# Designing a nanobody against PtsN

The target is the PTS IIA-like nitrogen-regulatory protein PtsN from Gammaproteobacteria.

Target sequence: MNMKISDILSLSNIFSNIKCNSKKAAMELLAKNIANHDNGISQTDVIDCLVARERLGSTGIGNGIAIPHGRLKHCKKTIATFIQLHNSIDYESIDDIPVDLIFALIVPEESTDEHLEILAILARMLSEKKTVDSLRKATSSEEMFSILTN

Starting nanobody, numbered sequentially rather than by an antibody scheme: EVQLLESGGGEVQPGGSLRLSCAASGFRIRKSDLSWYRQAPGKQREWVSTIYKNGETEYAESVKGRFTISRDNAKNTLYLQMSSLRAEDTAVYYCARNLLFLFPGYPNDGNAVWGQGTLVTVKP

Computed backbone of the complex, before any changes:
């Protein structure tokens, strides 16, 4: 089955113009956003799995974009959050460019290939200059949702 | 320009060993997650092994204990040491630079850089 970005990201989990001063603070905010979306998931568990993956190597994919992700044992479905930062932050990205667009997701630990394929779709979409430029100019969650789900 | 070039494939007897190399240019392998994949005739490309930026490694169950991924950051080169080779290891082997630690089933992504492949044939 084809998983779409609209299946994993709701409008209520998109945040624009967020002020954040560090990678650590960003990771904490991402975990909060994901945990708030599902009352069966603790913020501590989310931050732990995002950090565990990030420890293997930064999920900053270049051009100011990061896709933090992880597998979570008690997660029933893939849950995502997107934040547009007011000021870019050091994220130890592959190209050393600070990050201002973050699409984070948690997948179930026993996720299928379909769930993992969404990471490839995200990486491809967030590599398109036109899409990235639009996301940086966007001023509302509704606008960003439309860009991300088209 | 980012490029990956595999070498070291060839014919080998069952139980034999081969060492594959992947020369990288246009980026520093120390700053990347790097993987080996393989594709047998008529099959989908399957993940074999990954070495992460921090040096940790991960292996597909079918190759654990027989294959070793490693890298030489000074030579900007990725390796796959294969031992105890079996007929089912016959495949074209590809190295890849992964942007997202993408797991098995990550073919033809515009964000992955692939090599051209090197053929490994295990013959009696």
């Amino acid at each position: 089955m084809n998983m779409k970005i609209s299946d994993i990201l709701s409008l209520s989990n998109i945040f624009s113009n967020i002020k954040c001063n560090s990678k650590k603070a960003a990771m904490e905010l991402l975990a909060k956003n994901i945990a708030n979306h599902d009352n069966g998931i603790s913020q501590t568990d989310v931050i732990d799995c995002l950090v565990a993956r990030e420890r293997l190597g930064s999920t900053g994919i270049g051009n100011g974009i990061a896709i933090p992700h992880g597998r979570l044992k008690h997660c029933k479905k893939t849950i995502a959050t997107f934040i547009q930062l007011h000021n870019s932050i050091d994220y130890e990205s592959i190209d050393d460019i600070p990050v201002d667009l973050i699409f984070a997701l948690i997948v179930p630990e026993e996720s299928t290939d379909e769930h993992l394929e969404i990471l490839a779709i995200l990486a491809r979409m967030l590599s398109e200059k036109k899409t990235v430029d639009s996301l940086r100019k966007a001023t509302s969650s509704e606008e960003m949702f439309s860009i991300l789900t088209n | 320009e980012v490029q990956l070039l595999e070498s070291g494939g060839g014919e080998v007897q069952p139980g034999g060993s081969l060492r594959l190399s992947c020369a990288a240019s246009g980026f520093r392998i120390r700053k990347s997650d790097l993987s080996w994949y393989r594709q047998a005739p008529g099959k989908q490309r399957e993940w074999v092994s990954t070495i992460y930026k921090n040096g940790e490694t991960e292996y597909a169950e079918s190759v654990k204990g027989r294959f070793t991924i490693s890298r030489d950051n000074a030579k900007n080169t990725l390796y796959l040491q294969m031992s105890s080779l079996r007929a089912e290891d016959t495949a074209v082997y590809y190295c890849a630079r992964n942007l997202l630690f993408l797991f098995p089933g990550y073919p033809n992504d515009g964000n992955a850089v692939w090599g051209q492949g090197t053929l490994v044939t295990v013959k009696p």

All structures and all shifts in binding described here are computed predictions, unconfirmed by experiment.

## Trial 1

The starting nanobody is the first parent, the design to beat. With threonine in place of Leu100 and tryptophan in place of Asn111, both in CDR3, it comes out behind in the prediction. Neither version can be placed reliably on the target, so contacts cannot explain the difference. Both changes are dropped.

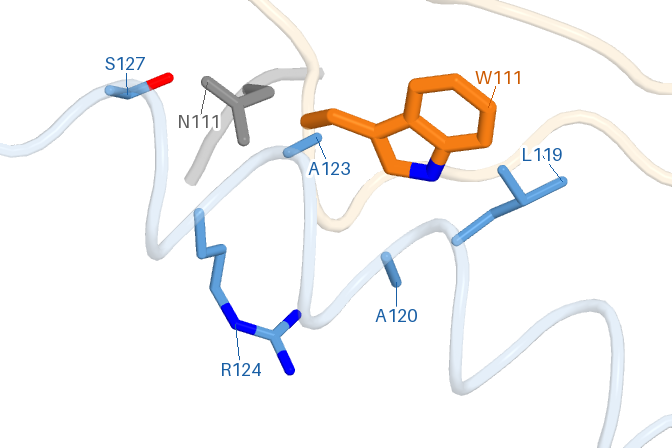
Tryptophan in place of Asn111 with target Ala120, Ala123 and Ser127, showing the old side chain in gray, the new in orange and the target in blue. The close-ups each come from a single predicted structure, whose polar contacts are dashed; the text counts only contacts that most of the models share.

## Trial 2

Isoleucine in place of Asp33, in CDR1, brings a large predicted gain. The nanobody now has a credible pose, with its Ile33 against target Leu56 and Gly57, where a helix gives way to a loop. Burying a carboxylate there would probably be costly, whereas a nonpolar side chain sheds water easily. This design becomes the parent.

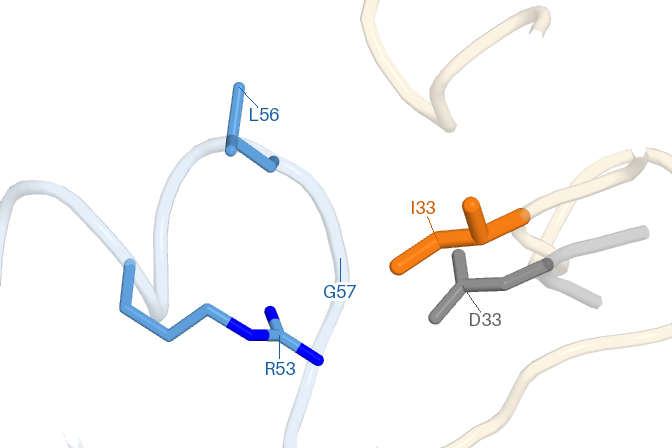
Isoleucine in place of Asp33, with target Arg53, Leu56 and Gly57.

## Trial 3

Asparagine in place of Tyr52 and glutamate in place of Asn54, both in CDR2, are together expected to hurt. Binder residue 52 still meets target Leu56, while residue 54 goes from grazing target Arg55 and Leu56 to resting on Arg55. Binder Lys31 gains hydrogen bonds, but Leu100 loses target Ile61. Poorer nonpolar coverage may outweigh the additions, and the parent stays.

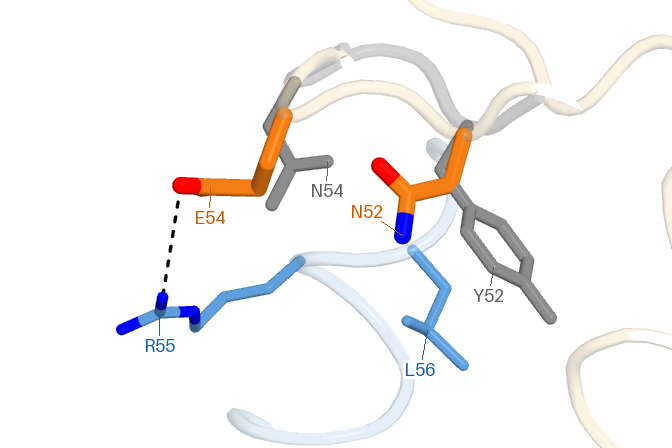
Asparagine in place of Tyr52 and glutamate in place of Asn54, with target Arg55 and Leu56.

## Trial 4

With isoleucine in place of Lys31 in CDR1 and asparagine in place of Leu100 in CDR3, the modelled interface deteriorates sharply. In the parent, Lys31 forms a salt bridge with target Asp96, and Leu100 nestles among target Ile61, Ile67, His69 and Leu119. The variant has no reliable pose and is discarded. Losing the charge pair or putting an amide into a largely hydrophobic site could each be responsible.

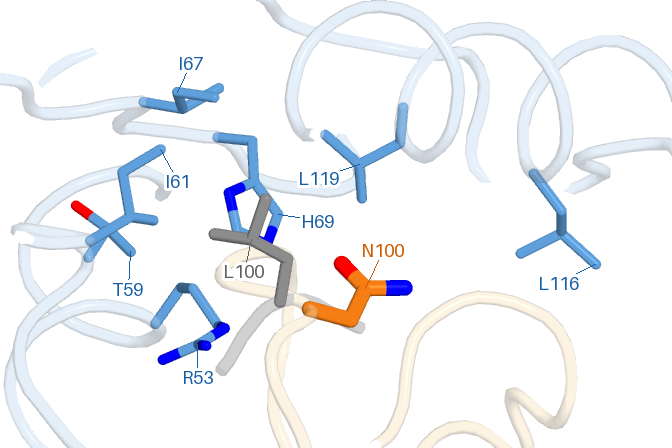
Asparagine in place of Leu100, overlaid on the parent's pose, with target Ile61, Ile67, His69 and Leu119.

## Trial 5

Asparagine in place of Ser32 in CDR1 and glutamate in place of Tyr106 in CDR3 give a predicted loss. Binder residue 32 only brushes target Ile94 in either form. Glu106 makes fuller contact with target Leu116 than tyrosine does, and binder Leu100 reaches target Ala123. These contacts do not account for the loss. Neither change is kept.

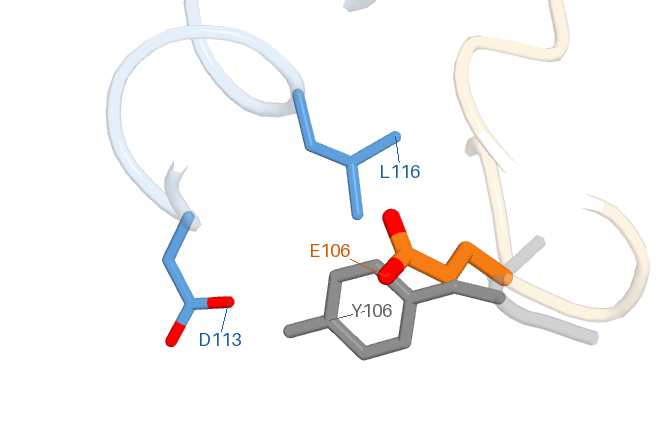
Glutamate in place of Tyr106, with target Asp113 and Leu116.

## Trial 6

With asparagine in place of Leu100 and glutamate in place of Phe101, the modelled interaction gets much weaker. In the parent's CDR3, Leu100 fills its hydrophobic site, while Phe101 lies against target Arg53 and Leu56 and hydrogen-bonds through its backbone to target His69. No dependable pose survives, which suggests that this stretch needs nonpolar side chains, though the two effects cannot be separated. The parent stands.

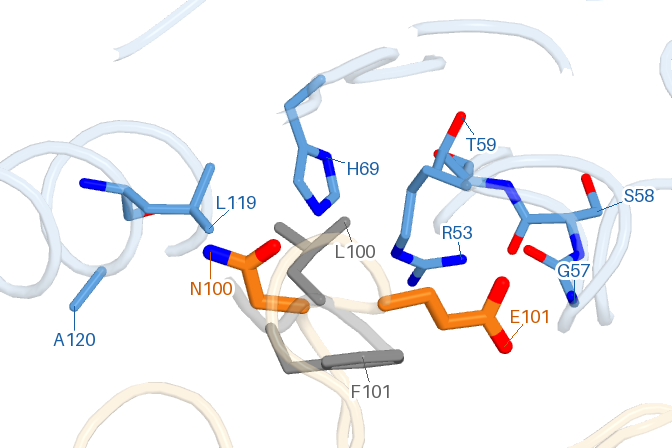
Asparagine in place of Leu100 and glutamate in place of Phe101, overlaid on the parent's pose, with target Arg53, His69 and Leu119.

## Trial 7

Valine in place of Leu100 and phenylalanine in place of Leu102 produce a large predicted loss and are rejected. The parent's Leu102 sits among target Val107, His115, Leu116 and Leu119, with its backbone bonded to target Arg71. In the variant the pose shifts: both new residues merely skim target Arg53, and valine also grazes Ile61. Binder Leu99 and Phe101 lose their backbone hydrogen bonds too. Hydrophobicity alone seems insufficient in this part of CDR3, where shape probably matters as well.

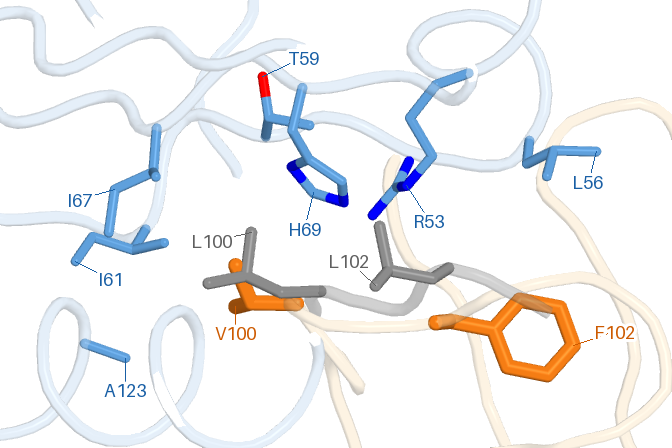
Valine in place of Leu100 and phenylalanine in place of Leu102, with target Arg53, Ile61, Ile67 and His69.

## Trial 8

A variant with leucine in place of Ser32 in CDR1 and isoleucine in place of Tyr52 in CDR2 falls behind in the prediction. Leucine engages target Ile94 more fully, and isoleucine keeps contact with target Leu56. Binder Lys53 pairs with target Glu92 but nears the like-charged target Lys23. Binder Lys31 loses its salt bridge, and Phe103 leaves target Ser111. These indirect costs may exceed the benefits, and the parent is retained.

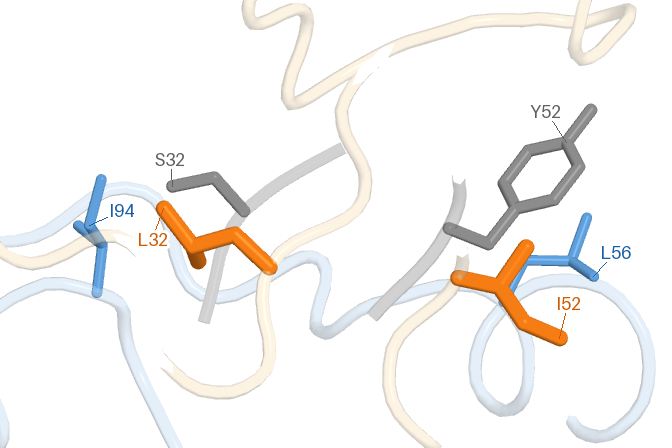
Leucine in place of Ser32 and isoleucine in place of Tyr52, with target Leu56 and Ile94.

## Trial 9

Phenylalanine in place of Tyr52, which removes just a hydroxyl from CDR2, is expected to hurt. The ring still rests on target Leu56, but binder Leu102 loses its backbone bond to target Arg71, and Phe103 loses target Ser111. The change may subtly alter how CDR3 is seated. The parent keeps its tyrosine.

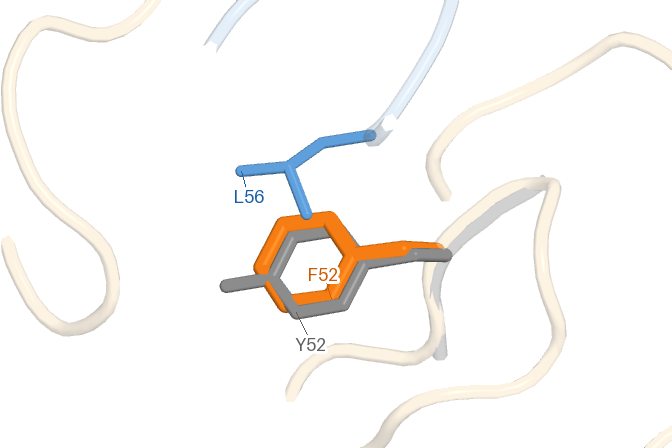
Phenylalanine in place of Tyr52, with target Leu56.

## Trial 10

Proline in place of Gly110, in CDR3, leaves the prediction about level. The ring turns a glancing contact with target Ala120 into a fuller one, and binder Lys31 gains hydrogen bonds to the backbone of target Ser58 and Ser93. However, CDR3 loses contacts with target Ile61 and Ser111, and binder Lys53 approaches target Lys23. The effects plausibly cancel, and the change is not adopted.

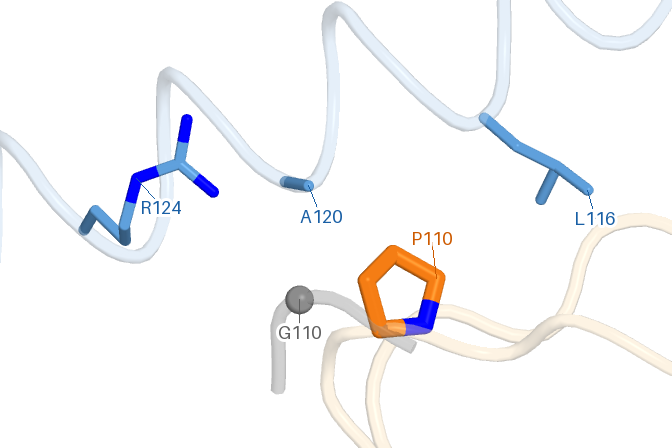
Proline in place of Gly110, with target Leu116, Ala120 and Arg124.

## Trial 11

With phenylalanine in place of Tyr52 and arginine in place of Phe103, the modelled interface improves. Binder residue 52 stays against target Leu56. In CDR3, Phe103 contacts target Arg71, Ser111 and Leu116, whereas arginine keeps the Arg71 contact and hydrogen-bonds to the Ser111 backbone. Since Phe52 alone is a predicted loss, the credit goes to Arg103, perhaps through that new bond. Both changes enter the parent.

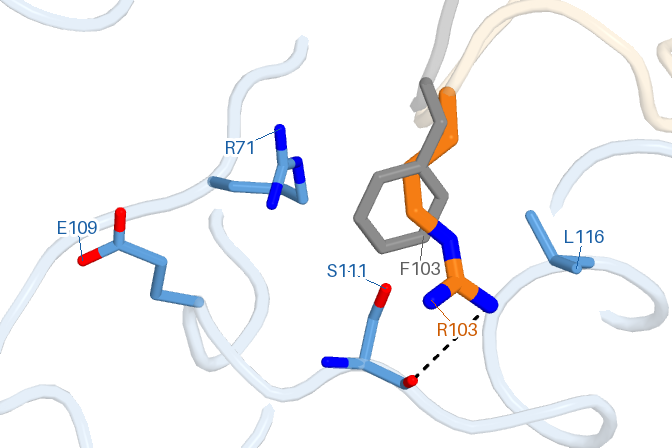
Arginine in place of Phe103, with target Arg71, Glu109, Ser111 and Leu116.

## Trial 12

Glutamine in place of Ile33, alanine in place of Arg97 and isoleucine in place of Leu102 put the nanobody far behind in the prediction. Glutamine has only a light hold on target Leu56 and Gly57, and alanine gives up a marginal contact with target Ile94. Of leucine's target partners, Ile102 retains only Leu116, losing even the backbone bond to Arg71. Polarity at binder position 33 and branching near the backbone at 102 are both plausible causes. None of the changes is kept.

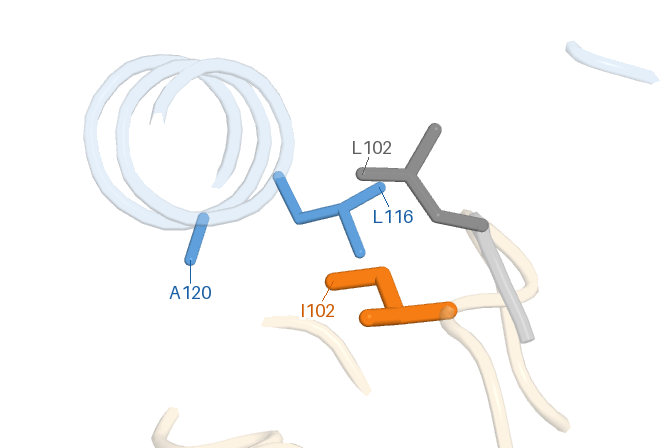
Isoleucine in place of Leu102, with the parent overlaid on the new pose beside target Leu116 and Ala120.

## Trial 13

Alanine in place of Lys53 in CDR2 and aspartate in place of Tyr106 in CDR3 are expected to help, and both are carried forward. Alanine loses lysine's contact with target Gly57 but preserves the main-chain hydrogen bond to target Leu56. Aspartate, like tyrosine, lies against target Leu116. Binder Asn54 settles against Leu56, and Arg103 adds a bond to the backbone of target Glu109, although it nears the positive charge of target Arg71. The benefit may lie in these adjustments, but neither change can claim it alone.

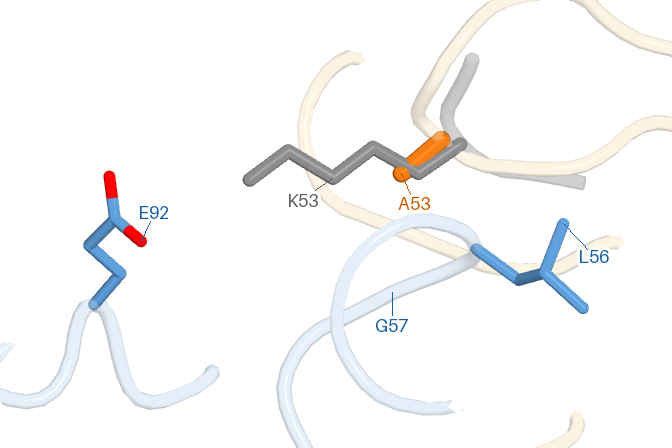
Alanine in place of Lys53, with target Leu56, Gly57 and Glu92.

## Trial 14

Methionine in place of Leu34, glycine in place of Asp109 and proline in place of Gly110 make little predicted difference. Residue 34 in CDR1 has no lasting target contact either way. In CDR3, glycine gives up a faint contact with target Ala120, while proline newly meets Ala120, Ala123 and Arg124. Covering more of this target helix apparently does not guarantee a gain. The parent is unchanged.

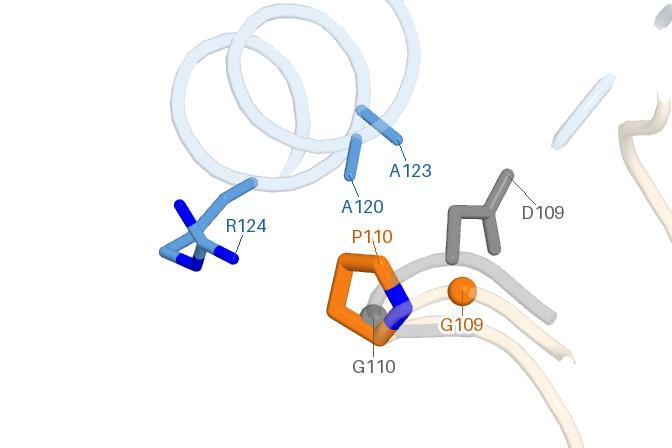
Glycine in place of Asp109 and proline in place of Gly110, with target Ala120, Ala123 and Arg124.

## Trial 15

With arginine in place of Lys31 in CDR1 and proline in place of Asp109 in CDR3, the modelled interaction holds roughly steady. Arginine maintains the salt bridge to target Asp96 but lacks lysine's contacts with target Glu92 and Ser93, hinting that the charge matters most. Proline makes no steady contact, while binder Asn111 reaches target Ala123. Neither change is taken up.

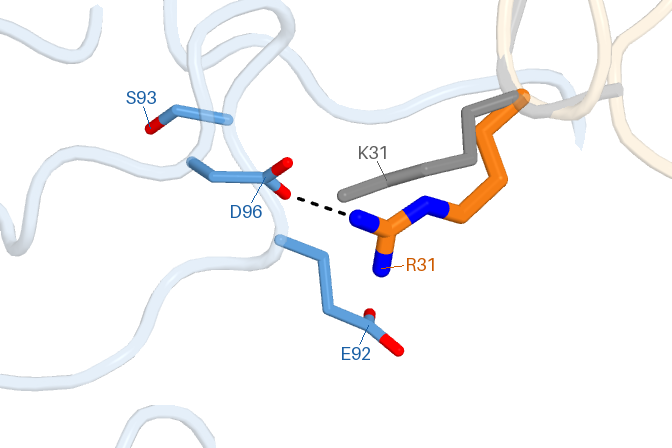
Arginine in place of Lys31, with target Glu92, Ser93 and Asp96.

## Trial 16

Proline in place of Ile33, valine in place of Pro107 and phenylalanine in place of Asn111 make the modelled interaction stronger. In CDR1, proline keeps target Gly57 but not Leu56. In CDR3, valine eases away from target Leu116, while phenylalanine sits against target Ile61 and Ala123, which asparagine only grazes. Binder Phe27 and Lys31 also gain contact with target Ile94. Added nonpolar burial is a reasonable explanation, though no change is tested alone. All three pass into the parent.

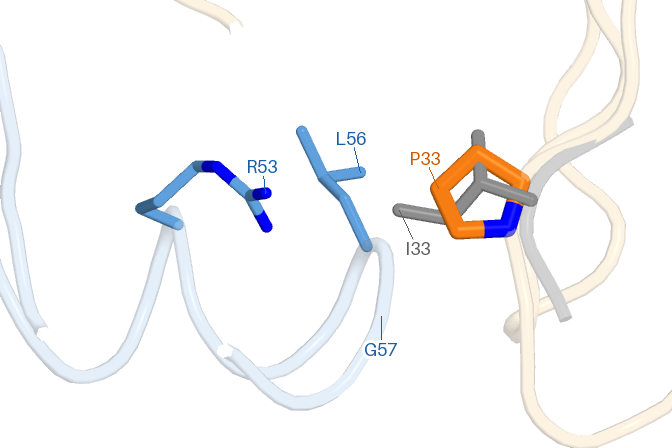
Proline in place of Ile33, with target Arg53, Leu56 and Gly57.

## Trial 17

Serine in place of Ala53 in CDR2 and tyrosine in place of Arg103 in CDR3 come out about even in the prediction. Serine adds a hydrogen bond to the backbone of target Leu56. Tyrosine keeps the contact with target Arg71 and the bond to target Glu109, shedding both the like-charge pairing and the bonds to target Ser111. This looks like a balanced trade, and the parent stays.

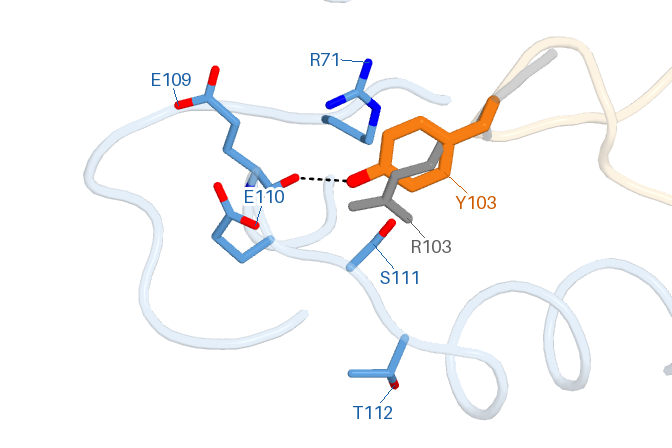
Tyrosine in place of Arg103, with target Arg71, Glu109 and Ser111.

## Trial 18

Isoleucine in place of Phe27 in CDR1 and isoleucine in place of Asn108 in CDR3 are predicted to be roughly neutral together. Ile108 extends asparagine's contact with target Ala120 to Leu116 and Leu119. Meanwhile binder residues 27 and 31 lose target Ile94, and Leu100 loses target Ile67 and His69. Gains along the helix seem to be offset elsewhere, and the changes are left out.

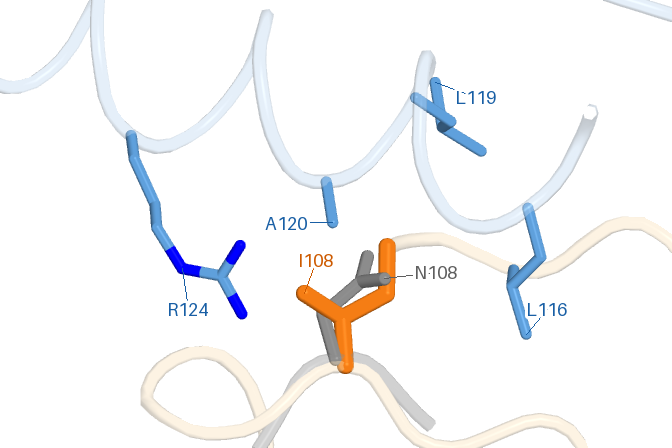
Isoleucine in place of Asn108, with target Leu116, Leu119, Ala120 and Arg124.

## What PtsN wants from a binder

The best design overall comes from trial 16: EVQLLESGGGEVQPGGSLRLSCAASGFRIRKSPLSWYRQAPGKQREWVSTIFANGETEYAESVKGRFTISRDNAKNTLYLQMSSLRAEDTAVYYCARNLLFLRPGDVNDGFAVWGQGTLVTVKP

It differs from the start by Pro33, Phe52, Ala53, Arg103, Asp106, Val107 and Phe111, and comes out far ahead in the prediction, with a confidently modelled interface.

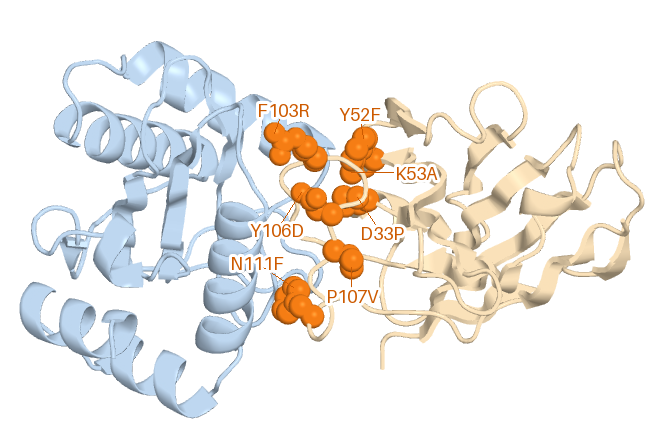
The final complex, with the target in pale blue, the binder in pale orange and the side chains that differ from the start as orange spheres.

The predictions favor a hydrophobic CDR3 core of Leu99, Leu100, Phe101 and Leu102. Its backbone hydrogen-bonds to target Arg53, His69 and Arg71, while its side chains cover a surface that includes target Leu56, Ile61, Ile67, Val107 and Leu119. Beside it, binder position 103 appears to suit a long hydrogen-bond donor, arginine or possibly tyrosine, that reaches the target loop from Glu109 to Ser111.

At binder position 33, the predictions favor a nonpolar residue facing target Gly57, either isoleucine or, in combination with other changes, proline. They are also consistent with a positive residue at 31 for target Asp96, an aromatic ring at 52 for target Leu56, and phenylalanine at 111 for target Ile61 and Ala123. Binder positions 108 to 110 look tolerant.

The predictions argue against aspartate at binder position 33 and, on the evidence of combined changes, against glutamine there, polar residues at 100 and 101, and reshaping the leucines at 100 and 102. Extra contacts at the rim bring little predicted benefit when the core loosens in exchange.